Biochemist: The target is a pectinesterase inhibitor domain-containing protein from Solanoideae.

Target sequence: MENKGLFFLLLLIFCYMKNSNGDQIDDICKKNLDPNLCANSLRKDPKGSSDDFKGLANTILNQCLNNAKENLGQVQKLAPNKCQQICIQQYNLCINTYIPNSVTQLRSDQFTQAIGSILQSGDRALTCEDSCGQSQLSQKNNDFAHLVLVSADVLKTKLQ

Starting minibinder: MRRPLRESLRLAREVLAAFGPRGRAVAAETADDRDEDDFVDELVELARRDRRAGFLIRAFFAALSAEDYPDVAERFFDLYPERR

Predicted complex (target, then binder):
């Protein structure tokens, strides 16, 4: 009887702690165009994030950076041709310019500019897709552009 | 708190204009201060015929949550291959 009371109390504490830890991510992501991808992306960086909005937003922008680097690696494995060279240029712009600019703008509370910069990265992937046409890169370009949209939705939650 | 659709559309136009020439072209395709349903219809039609403009349109109306404006949000996301 006393053991059952302690067990029930521990269950209540566990449920309370679980709800408290996930409430902000769930609140941000329930309004997102892809709530599951939003939540999974925000939970992937246990080192880099505080639980505050800027830490979470920085985490998903870093996921975009990692995805762009992965896609650049895949583009570099292709046979050299004009569309491959264009795609290298586009993903390098994401990695060296647009995603870093979005991060800097986020840190400076320039949320509208940060959204514009991350959207430029998505547009770079669509330029790659247009240059190569339908190809083995198409899934990667579209997945990256989708993650960019999810990230822009996260940034929009504090746009006032 | 639910943002009025007119205010969301105004903010979207401002960000589109700041994006650059393609964003300004998208913003210019629609009339200012028009009936909100007519403006949304014009954006849906533009997104259907121009995939690059459609990406930008989705980006700004993705902040329209399914809870607040489900019919509007659904119209834009139906235009593209599924990402769920």
């Amino acid at each position: 009887m006393e053991n059952k009371g302690l067990f029930f109390l521990l269950l209540l504490i566990f449920c309370y702690m679980k709800n408290s830890n996930g409430d902000q991510i769930d609140d941000i992501c329930k309004k997102n165009l892809d709530p599951n991808l939003c939540a999974n992306s925000l939970r992937k960086d246990p080192k880099g994030s505080s639980d505050d909005f800027k830490g979470l937003a920085n985490t998903i922008l870093n996921q975009c950076l990692n995805n762009a680097k992965e896609n650049l690696g895949q583009v570099q494995k292709l046979a050299p041709n004009k569309c491959q060279q264009i795609c290298i240029q586009q993903y390098n712009l994401c990695i060296n310019t647009y995603i870093p600019n979005s991060v800097t703008q986020l840190r400076s509370d320039q949320f509208t500019q940060a959204i514009g910069s991350i959207l430029q990265s998505g547009d770079r992937a669509l330029t790659c897709e247009d240059s190569c046409g339908q190809s083995q890169l198409s899934q990667k370009n579209n997945d990256f552009a989708h993650l960019v949209l999810v990230s822009a939705d996260v940034l929009k939650t504090k746009l006032q | 708190m639910r943002r009025p659709l007119r205010e969301s559309l105004r903010l979207a136009r401002e960000v589109l204009a700041a994006f650059g020439p393609r964003g300004r072209a998208v913003a210019a395709e629609t009339a200012d201060d028009r009936d909100e349903d007519d403006f949304v219809d014009e954006l849906v039609e533009l997104a259907r015929r121009d995939r690059r403009a459609g990406f930008l349109i989705r980006a700004f109306f993705a902040a329209l949550s399914a809870e607040d404006y489900p019919d509007v949000a659904e119209r834009f996301f139906d235009l593209y291959p599924e990402r769920r």

Structural biologist: All structures and outcomes here are computed predictions, not measurements.

Biochemist: What does Val15Tyr + Phe19Asn do to the binder? Val15 grazes the target's Thr112, while Phe19, in a loop, rests on its Leu119, Gln120 and Asp123.

Structural biologist: The modelled interface deteriorates, and no reliable pose emerges. Small, polar asparagine probably cannot replace the ring covering Leu119, though tyrosine may contribute.

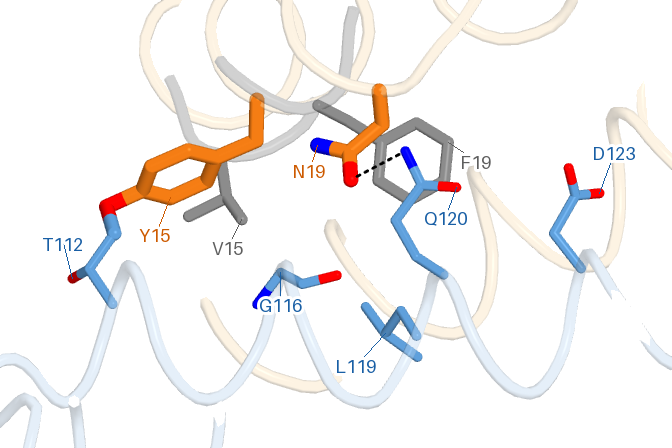
Val15Tyr + Phe19Asn near target Thr112, Leu119, Gln120 and Asp123, with old side chains gray, new ones orange and target residues blue. The close-ups each come from a single predicted structure, whose polar contacts are dashed; the text counts only contacts that most of the models share.

Biochemist: And Phe60Asp + Arg84His? Neither original residue, in helix 4 or the tail, steadily touches the target.

Structural biologist: The pair is computed to be unfavorable, with no dependable placement. Lost contacts cannot explain it; swapping a hydrophobic ring for a charge might destabilize the binder's fold.

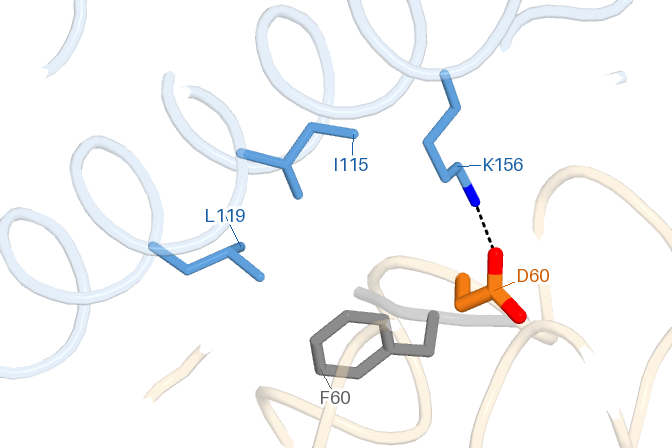
Phe60Asp with target Ile115, Leu119 and Lys156.

Biochemist: What about Arg51Gln + Ala59Thr, in helix 4? Arg51 forms a salt bridge with target Asp130; Ala59 meets target Leu119 and hydrogen-bonds through its backbone to Lys156.

Structural biologist: The modelled interface deteriorates, leaving the pose uncertain. Glutamine gives up the charge, and branched threonine may crowd a tight spot.

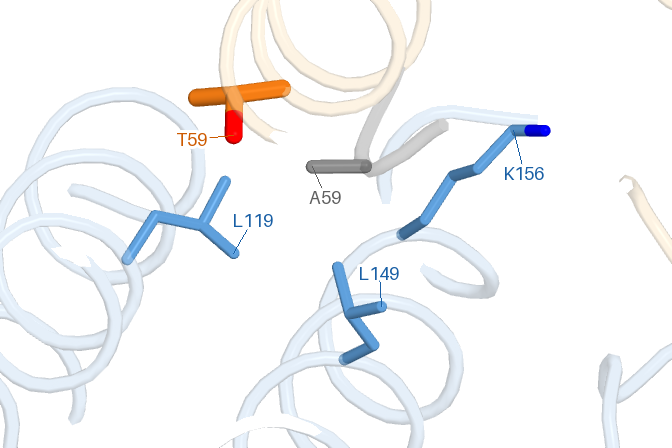
Ala59Thr with target Leu119, Leu149 and Lys156.

Biochemist: Asp68Gly + Glu82Phe changes loop residues that lack steady target contacts. How does it fare?

Structural biologist: The modelled interface improves greatly, making this the working design. Phe82 lies against target His146 and Leu149, and binder Arg52 gains packing on target Thr127. The ring plausibly extends the hydrophobic contact, although Gly68, which makes no steady contact, could also help.

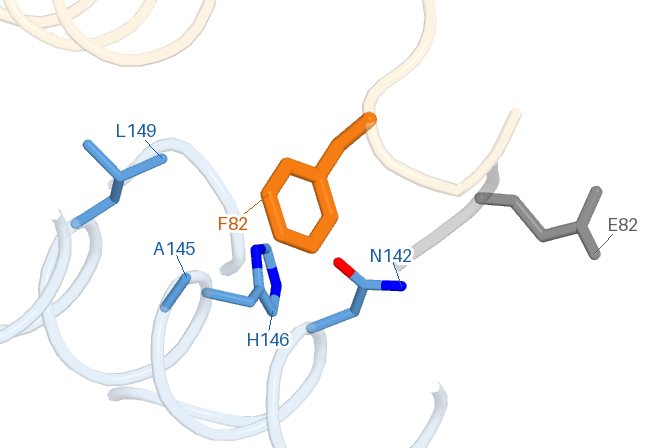
Glu82Phe with target Asn142, Ala145, His146 and Leu149, the old binder laid onto the new pose.

Biochemist: What of Arg3Lys + Arg84Gln, at the binder's ends? Arg3 brushes target Gln160, and Arg84 has no stable partner.

Structural biologist: This is computed to be favorable, and both mutations join the working design. Neither new residue steadily touches the target, so contacts leave the gain unexplained.

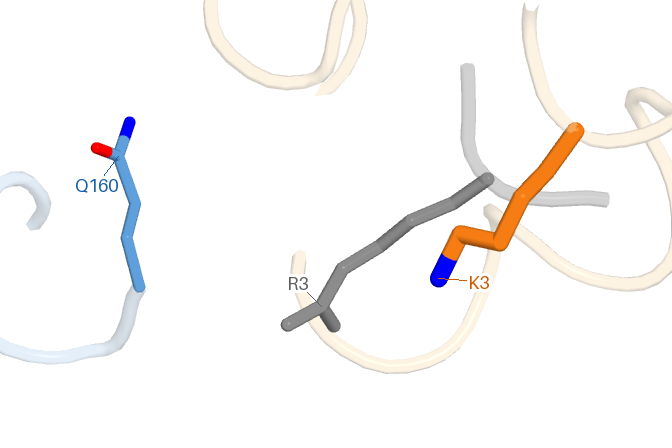
Arg3Lys with target Gln160.

Biochemist: And Ala63Arg + Phe76Tyr? Ala63, in helix 4, sits against target Lys156; Phe76, in helix 5, makes no lasting contact.

Structural biologist: The modelled interface deteriorates sharply. The pose shifts, Arg63 hydrogen-bonds to the backbone of target Lys31, and binder Phe19 loses target Gln120. Tyr76 stays off the target but might disturb the binder's own packing; the two effects cannot be separated.

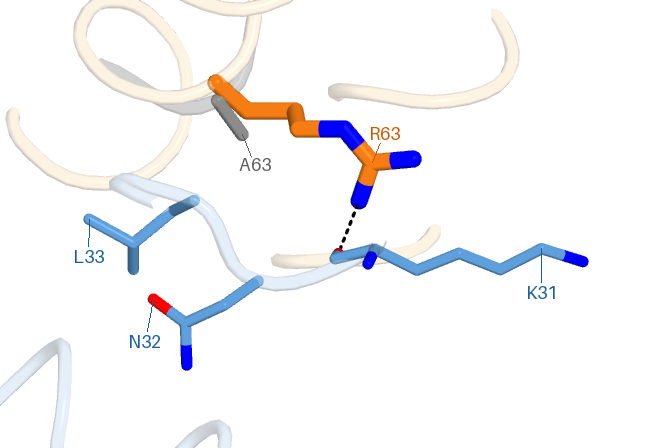
Ala63Arg with target Lys31, Asn32 and Leu33, the old binder laid onto the new pose.

Biochemist: How about Glu14Thr + Arg51Gln? Glu14, in helix 1, hydrogen-bonds to target Thr112, while Arg51 now only skims target Asp130.

Structural biologist: It is computed to be highly unfavorable, without a trustworthy pose. Both variants containing Gln51 lose ground, suggesting that positive charge near Asp130 helps, but shorter Thr14 may also forfeit the hydrogen bond.

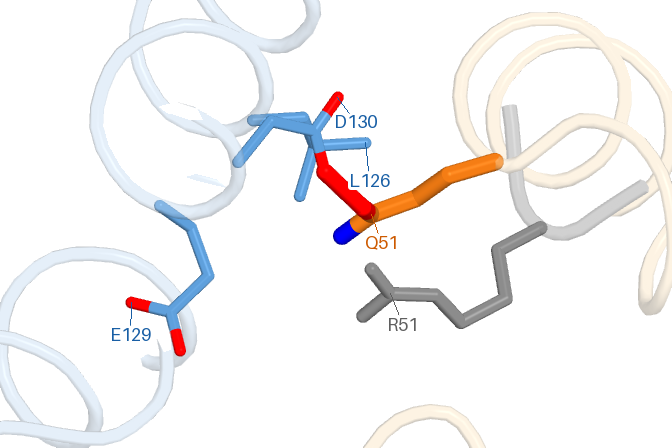
Arg51Gln with target Leu126, Glu129 and Asp130.

Biochemist: What happens with Ala66Pro + Phe82Glu? Ala66, in helix 4, touches target Lys31, and Phe82 leans on target His146.

Structural biologist: The modelled interface deteriorates badly, and no convincing pose is found. Restoring glutamate removes the ring, while proline can distort a helix. Either could be responsible.

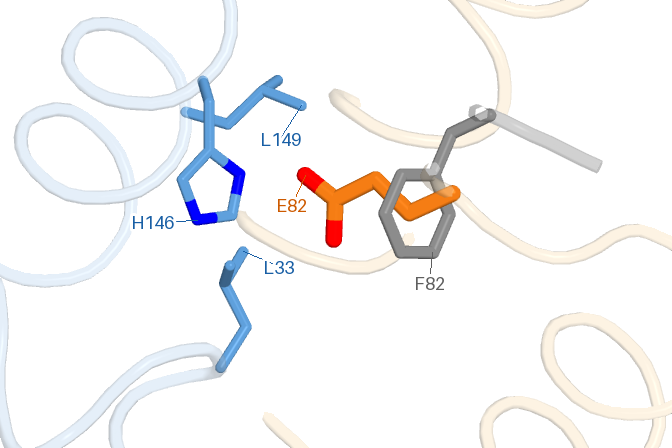
Phe82Glu with target Leu33, His146 and Leu149.

Biochemist: And Ala62Ile + Ala66Phe? These helix 4 alanines contact target Leu33 and Lys31, respectively.

Structural biologist: The combination is computed to be strongly unfavorable. Ile62 reaches target Leu33, Leu149 and Lys156, and Phe66 meets Lys156 and Leu159, but binder Phe19 loses its backbone hydrogen bond to target Gln120. Enlarging both positions together may spoil the fit despite the added packing.

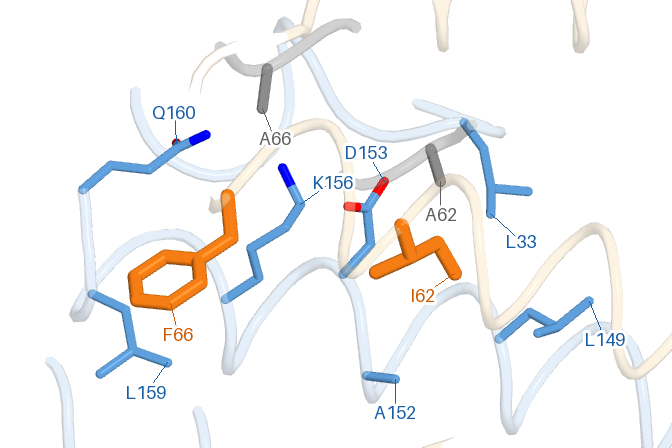
Ala62Ile + Ala66Phe with target Leu33, Leu149, Lys156 and Leu159.

Biochemist: What about Arg22Phe + Phe55Leu? Arg22, in helix 2, pairs with target Asp123 near the like-charged Arg124. Phe55, in helix 4, nestles among target Leu119, Gly122, Leu126, Ala145 and Leu149.

Structural biologist: The modelled interface deteriorates severely, leaving no credible pose. Leucine probably underfills that hydrophobic hollow, and phenylalanine at 22 cannot form a salt bridge.

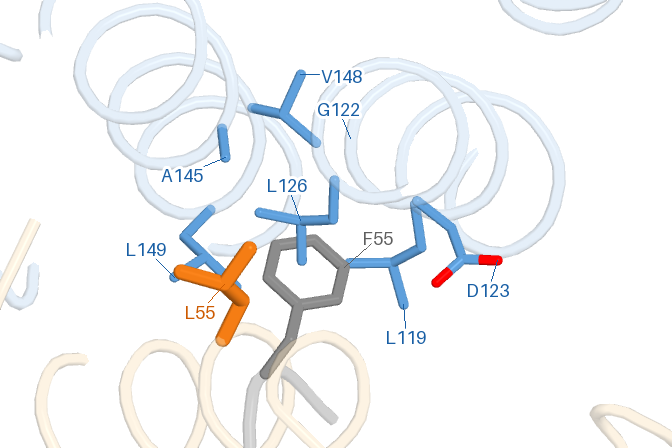
Phe55Leu with target Leu119, Gly122, Leu126, Ala145 and Leu149, the variant laid onto the earlier pose.

Biochemist: And Arg10Thr + Arg22Gln? Arg10, in helix 1, has no steady target partner, whereas Arg22 has that bridge to Asp123.

Structural biologist: This is computed to be very unfavorable. Neither replacement holds a target contact. Losing positive charge beside Asp123 would fit both mutations at 22, though threonine could also weaken helix 1.

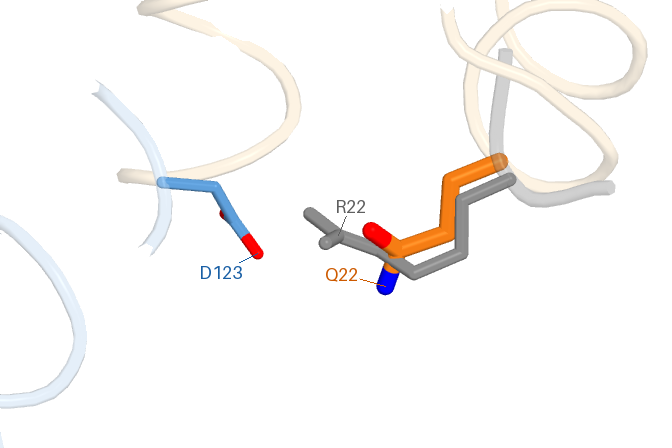
Arg22Gln with target Asp123.

Biochemist: What does Ala62Ile + Ala63Arg give? The alanines rest on target Leu33 and Lys156, respectively.

Structural biologist: The modelled interface improves, and this becomes the working design. In a shifted pose, Ile62 packs against target Leu33, Leu149, Asp153 and Lys156, while Arg63 just grazes Thr112. Binder Phe55 gains target Val148, Ser65 hydrogen-bonds to Lys156, and Ala66 reaches Leu159. That apparently outweighs losing Arg22's salt bridge and Phe19's backbone hydrogen bond. Each mutation fared poorly with another partner, so the benefit seems to depend on context.

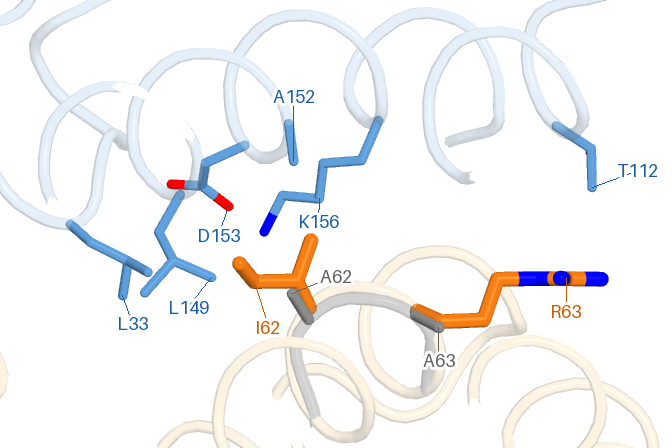
Ala62Ile + Ala63Arg with target Leu33, Thr112, Leu149, Asp153 and Lys156, the old binder laid onto the new pose.

Biochemist: How about Val26Ile + Phe61Ala, in helices 2 and 4? Neither original residue steadily contacts the target.

Structural biologist: The modelled interface deteriorates markedly. The replacements also stay off the target, but the pose moves: binder Phe19 loses target Gln120, Arg52 its bridge to Asp123, and Phe55 its contact with Leu119. Altered packing within the binder may displace them.

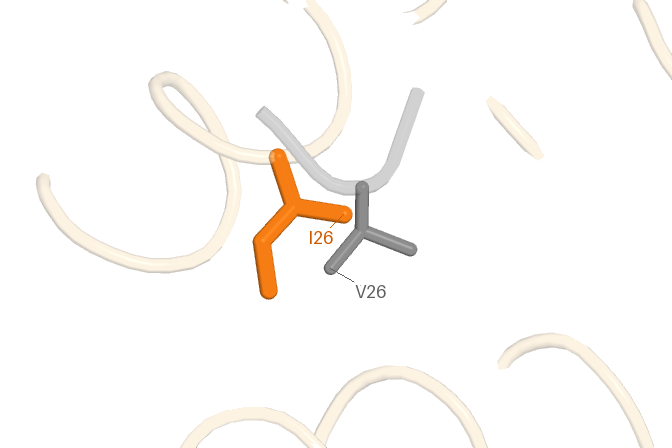
Val26Ile, with no target residue close enough to draw.

Biochemist: And Val15Phe + Glu29Gln? Val15 lightly touches target Leu119; Glu29, in helix 2, has no steady target contact.

Structural biologist: The modelled interface holds about level, so the working design stands. Phe15 settles on target Gly116 and Leu119, but binder Ser65 loses its hydrogen bond and Phe55 loses target Val148, perhaps cancelling the gain. A ring evidently fits here, which points toward Asn19 in the earlier Val15Tyr variant.

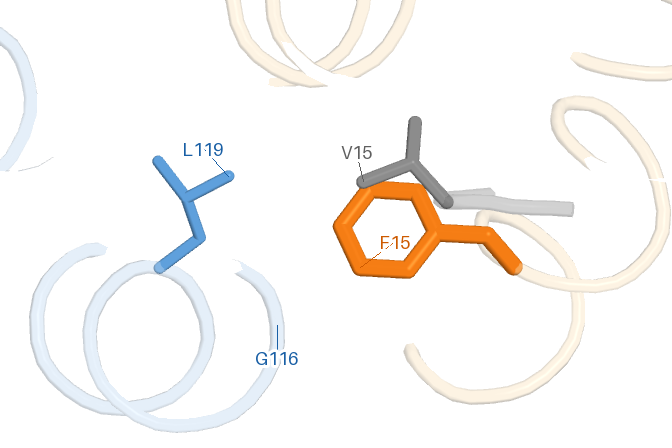
Val15Phe with target Gly116 and Leu119.

Biochemist: What of Val26Ile + Ser65Gly? Val26 is away from the target, and Ser65, in helix 4, hydrogen-bonds to target Lys156.

Structural biologist: It is computed to be decidedly unfavorable, a large loss. Gly65 keeps no steady contact, binder Ala66 loses Lys156, and Phe82 loses target Asp34 and Val150. Glycine lacks the hydroxyl and may loosen the helix, but Ile26, now in a second poor variant, is also suspect.

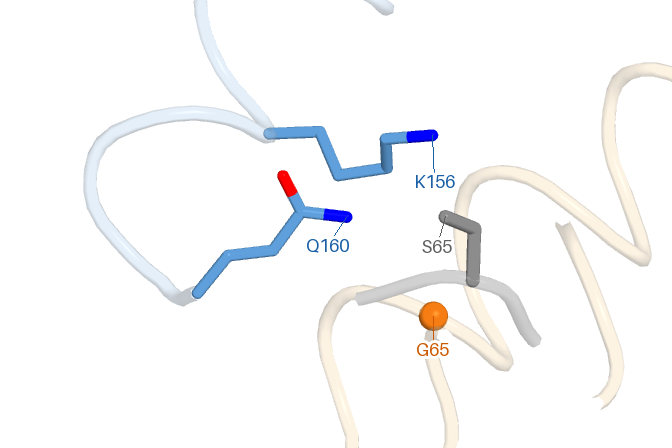
Ser65Gly with target Lys156 and Gln160.

Biochemist: And Ala18Leu + Phe77Val? Ala18, in a loop, brushes target Gln120; Phe77, in helix 5, covers target Leu33.

Structural biologist: The modelled interface deteriorates steeply, and the binder has no clear placement. Valine may be too short to reach Leu33, or leucine too bulky at 18.

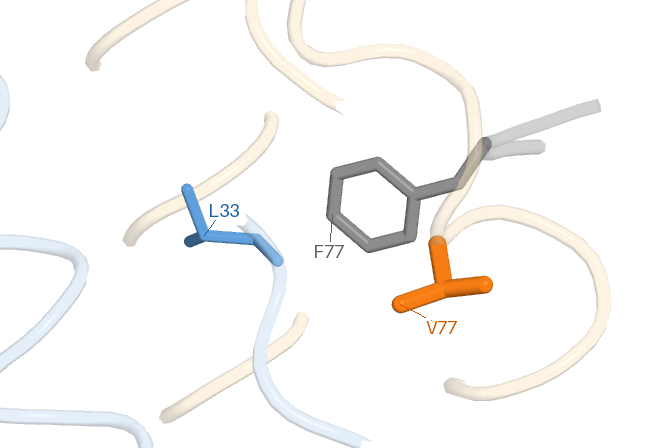
Phe77Val with target Leu33.

Biochemist: What about Glu42Arg + Asp71Glu, in helices 3 and 5? Neither acid has a lasting target contact.

Structural biologist: The pair is computed to be strongly unfavorable. The new residues also stay clear, yet binder Phe19 and Phe55 both lose target Leu119, and Phe19 loses Gln120. The charge reversal might act through the fold, but the cause is unclear.

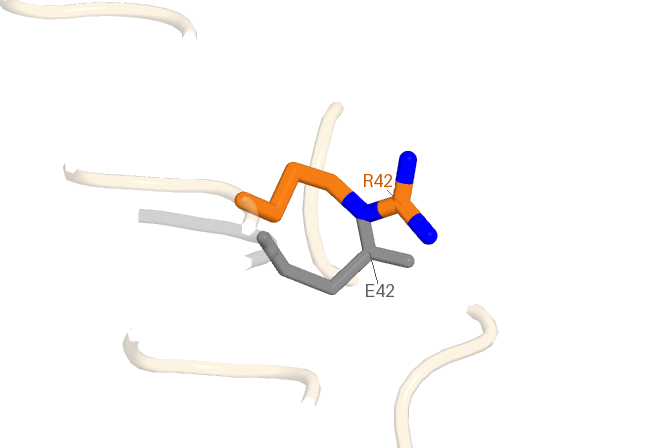
Glu42Arg, with no target residue near enough to draw.

Biochemist: Which design is best overall?

Structural biologist: The one carrying Arg3Lys + Ala62Ile + Ala63Arg + Asp68Gly + Glu82Phe + Arg84Gln. Its modelled interface is confidently placed and greatly improved over the start.

Final sequence: MRKPLRESLRLAREVLAAFGPRGRAVAAETADDRDEDDFVDELVELARRDRRAGFLIRAFFIRLSAEGYPDVAERFFDLYPFRQ

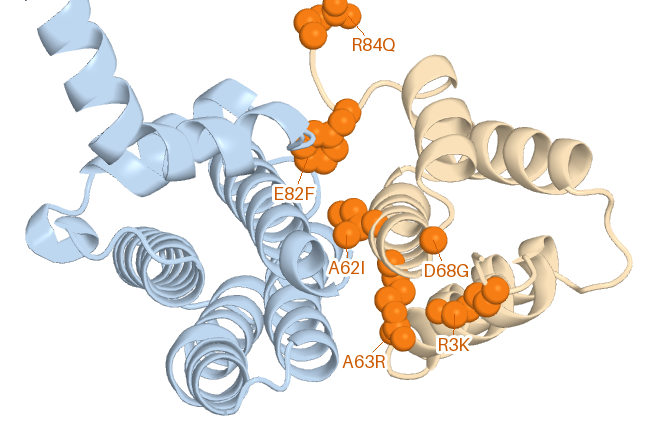
The final complex, target pale blue and binder pale orange, with side chains that differ from the start as orange spheres.

Biochemist: So what does this target want from a binder?

Structural biologist: The predictions favor broad hydrophobic coverage, centered on binder helix 4. Aromatic Phe55 fills the hollow around target Leu119, Leu126 and Leu149. Phe19 also covers Leu119, Phe77 covers Leu33, and Phe82 spans Leu33, His146, Leu149 and Val150. Binder Ile62, paired with Arg63, adds aliphatic packing between target Leu33 and Lys156.

At the edges, they favor positively charged binder Arg52 against target Asp123 and Asp130, a hydroxyl at binder Ser65 for target Lys156, and small residues at binder positions 59 and 66.

They disfavor variants that shrink those rings, neutralize binder Arg22 or Arg51, put proline or glycine in helix 4, or disturb likely supporting residues such as Phe60 and Phe61. Because the mutations come in pairs, each individual preference remains an inference.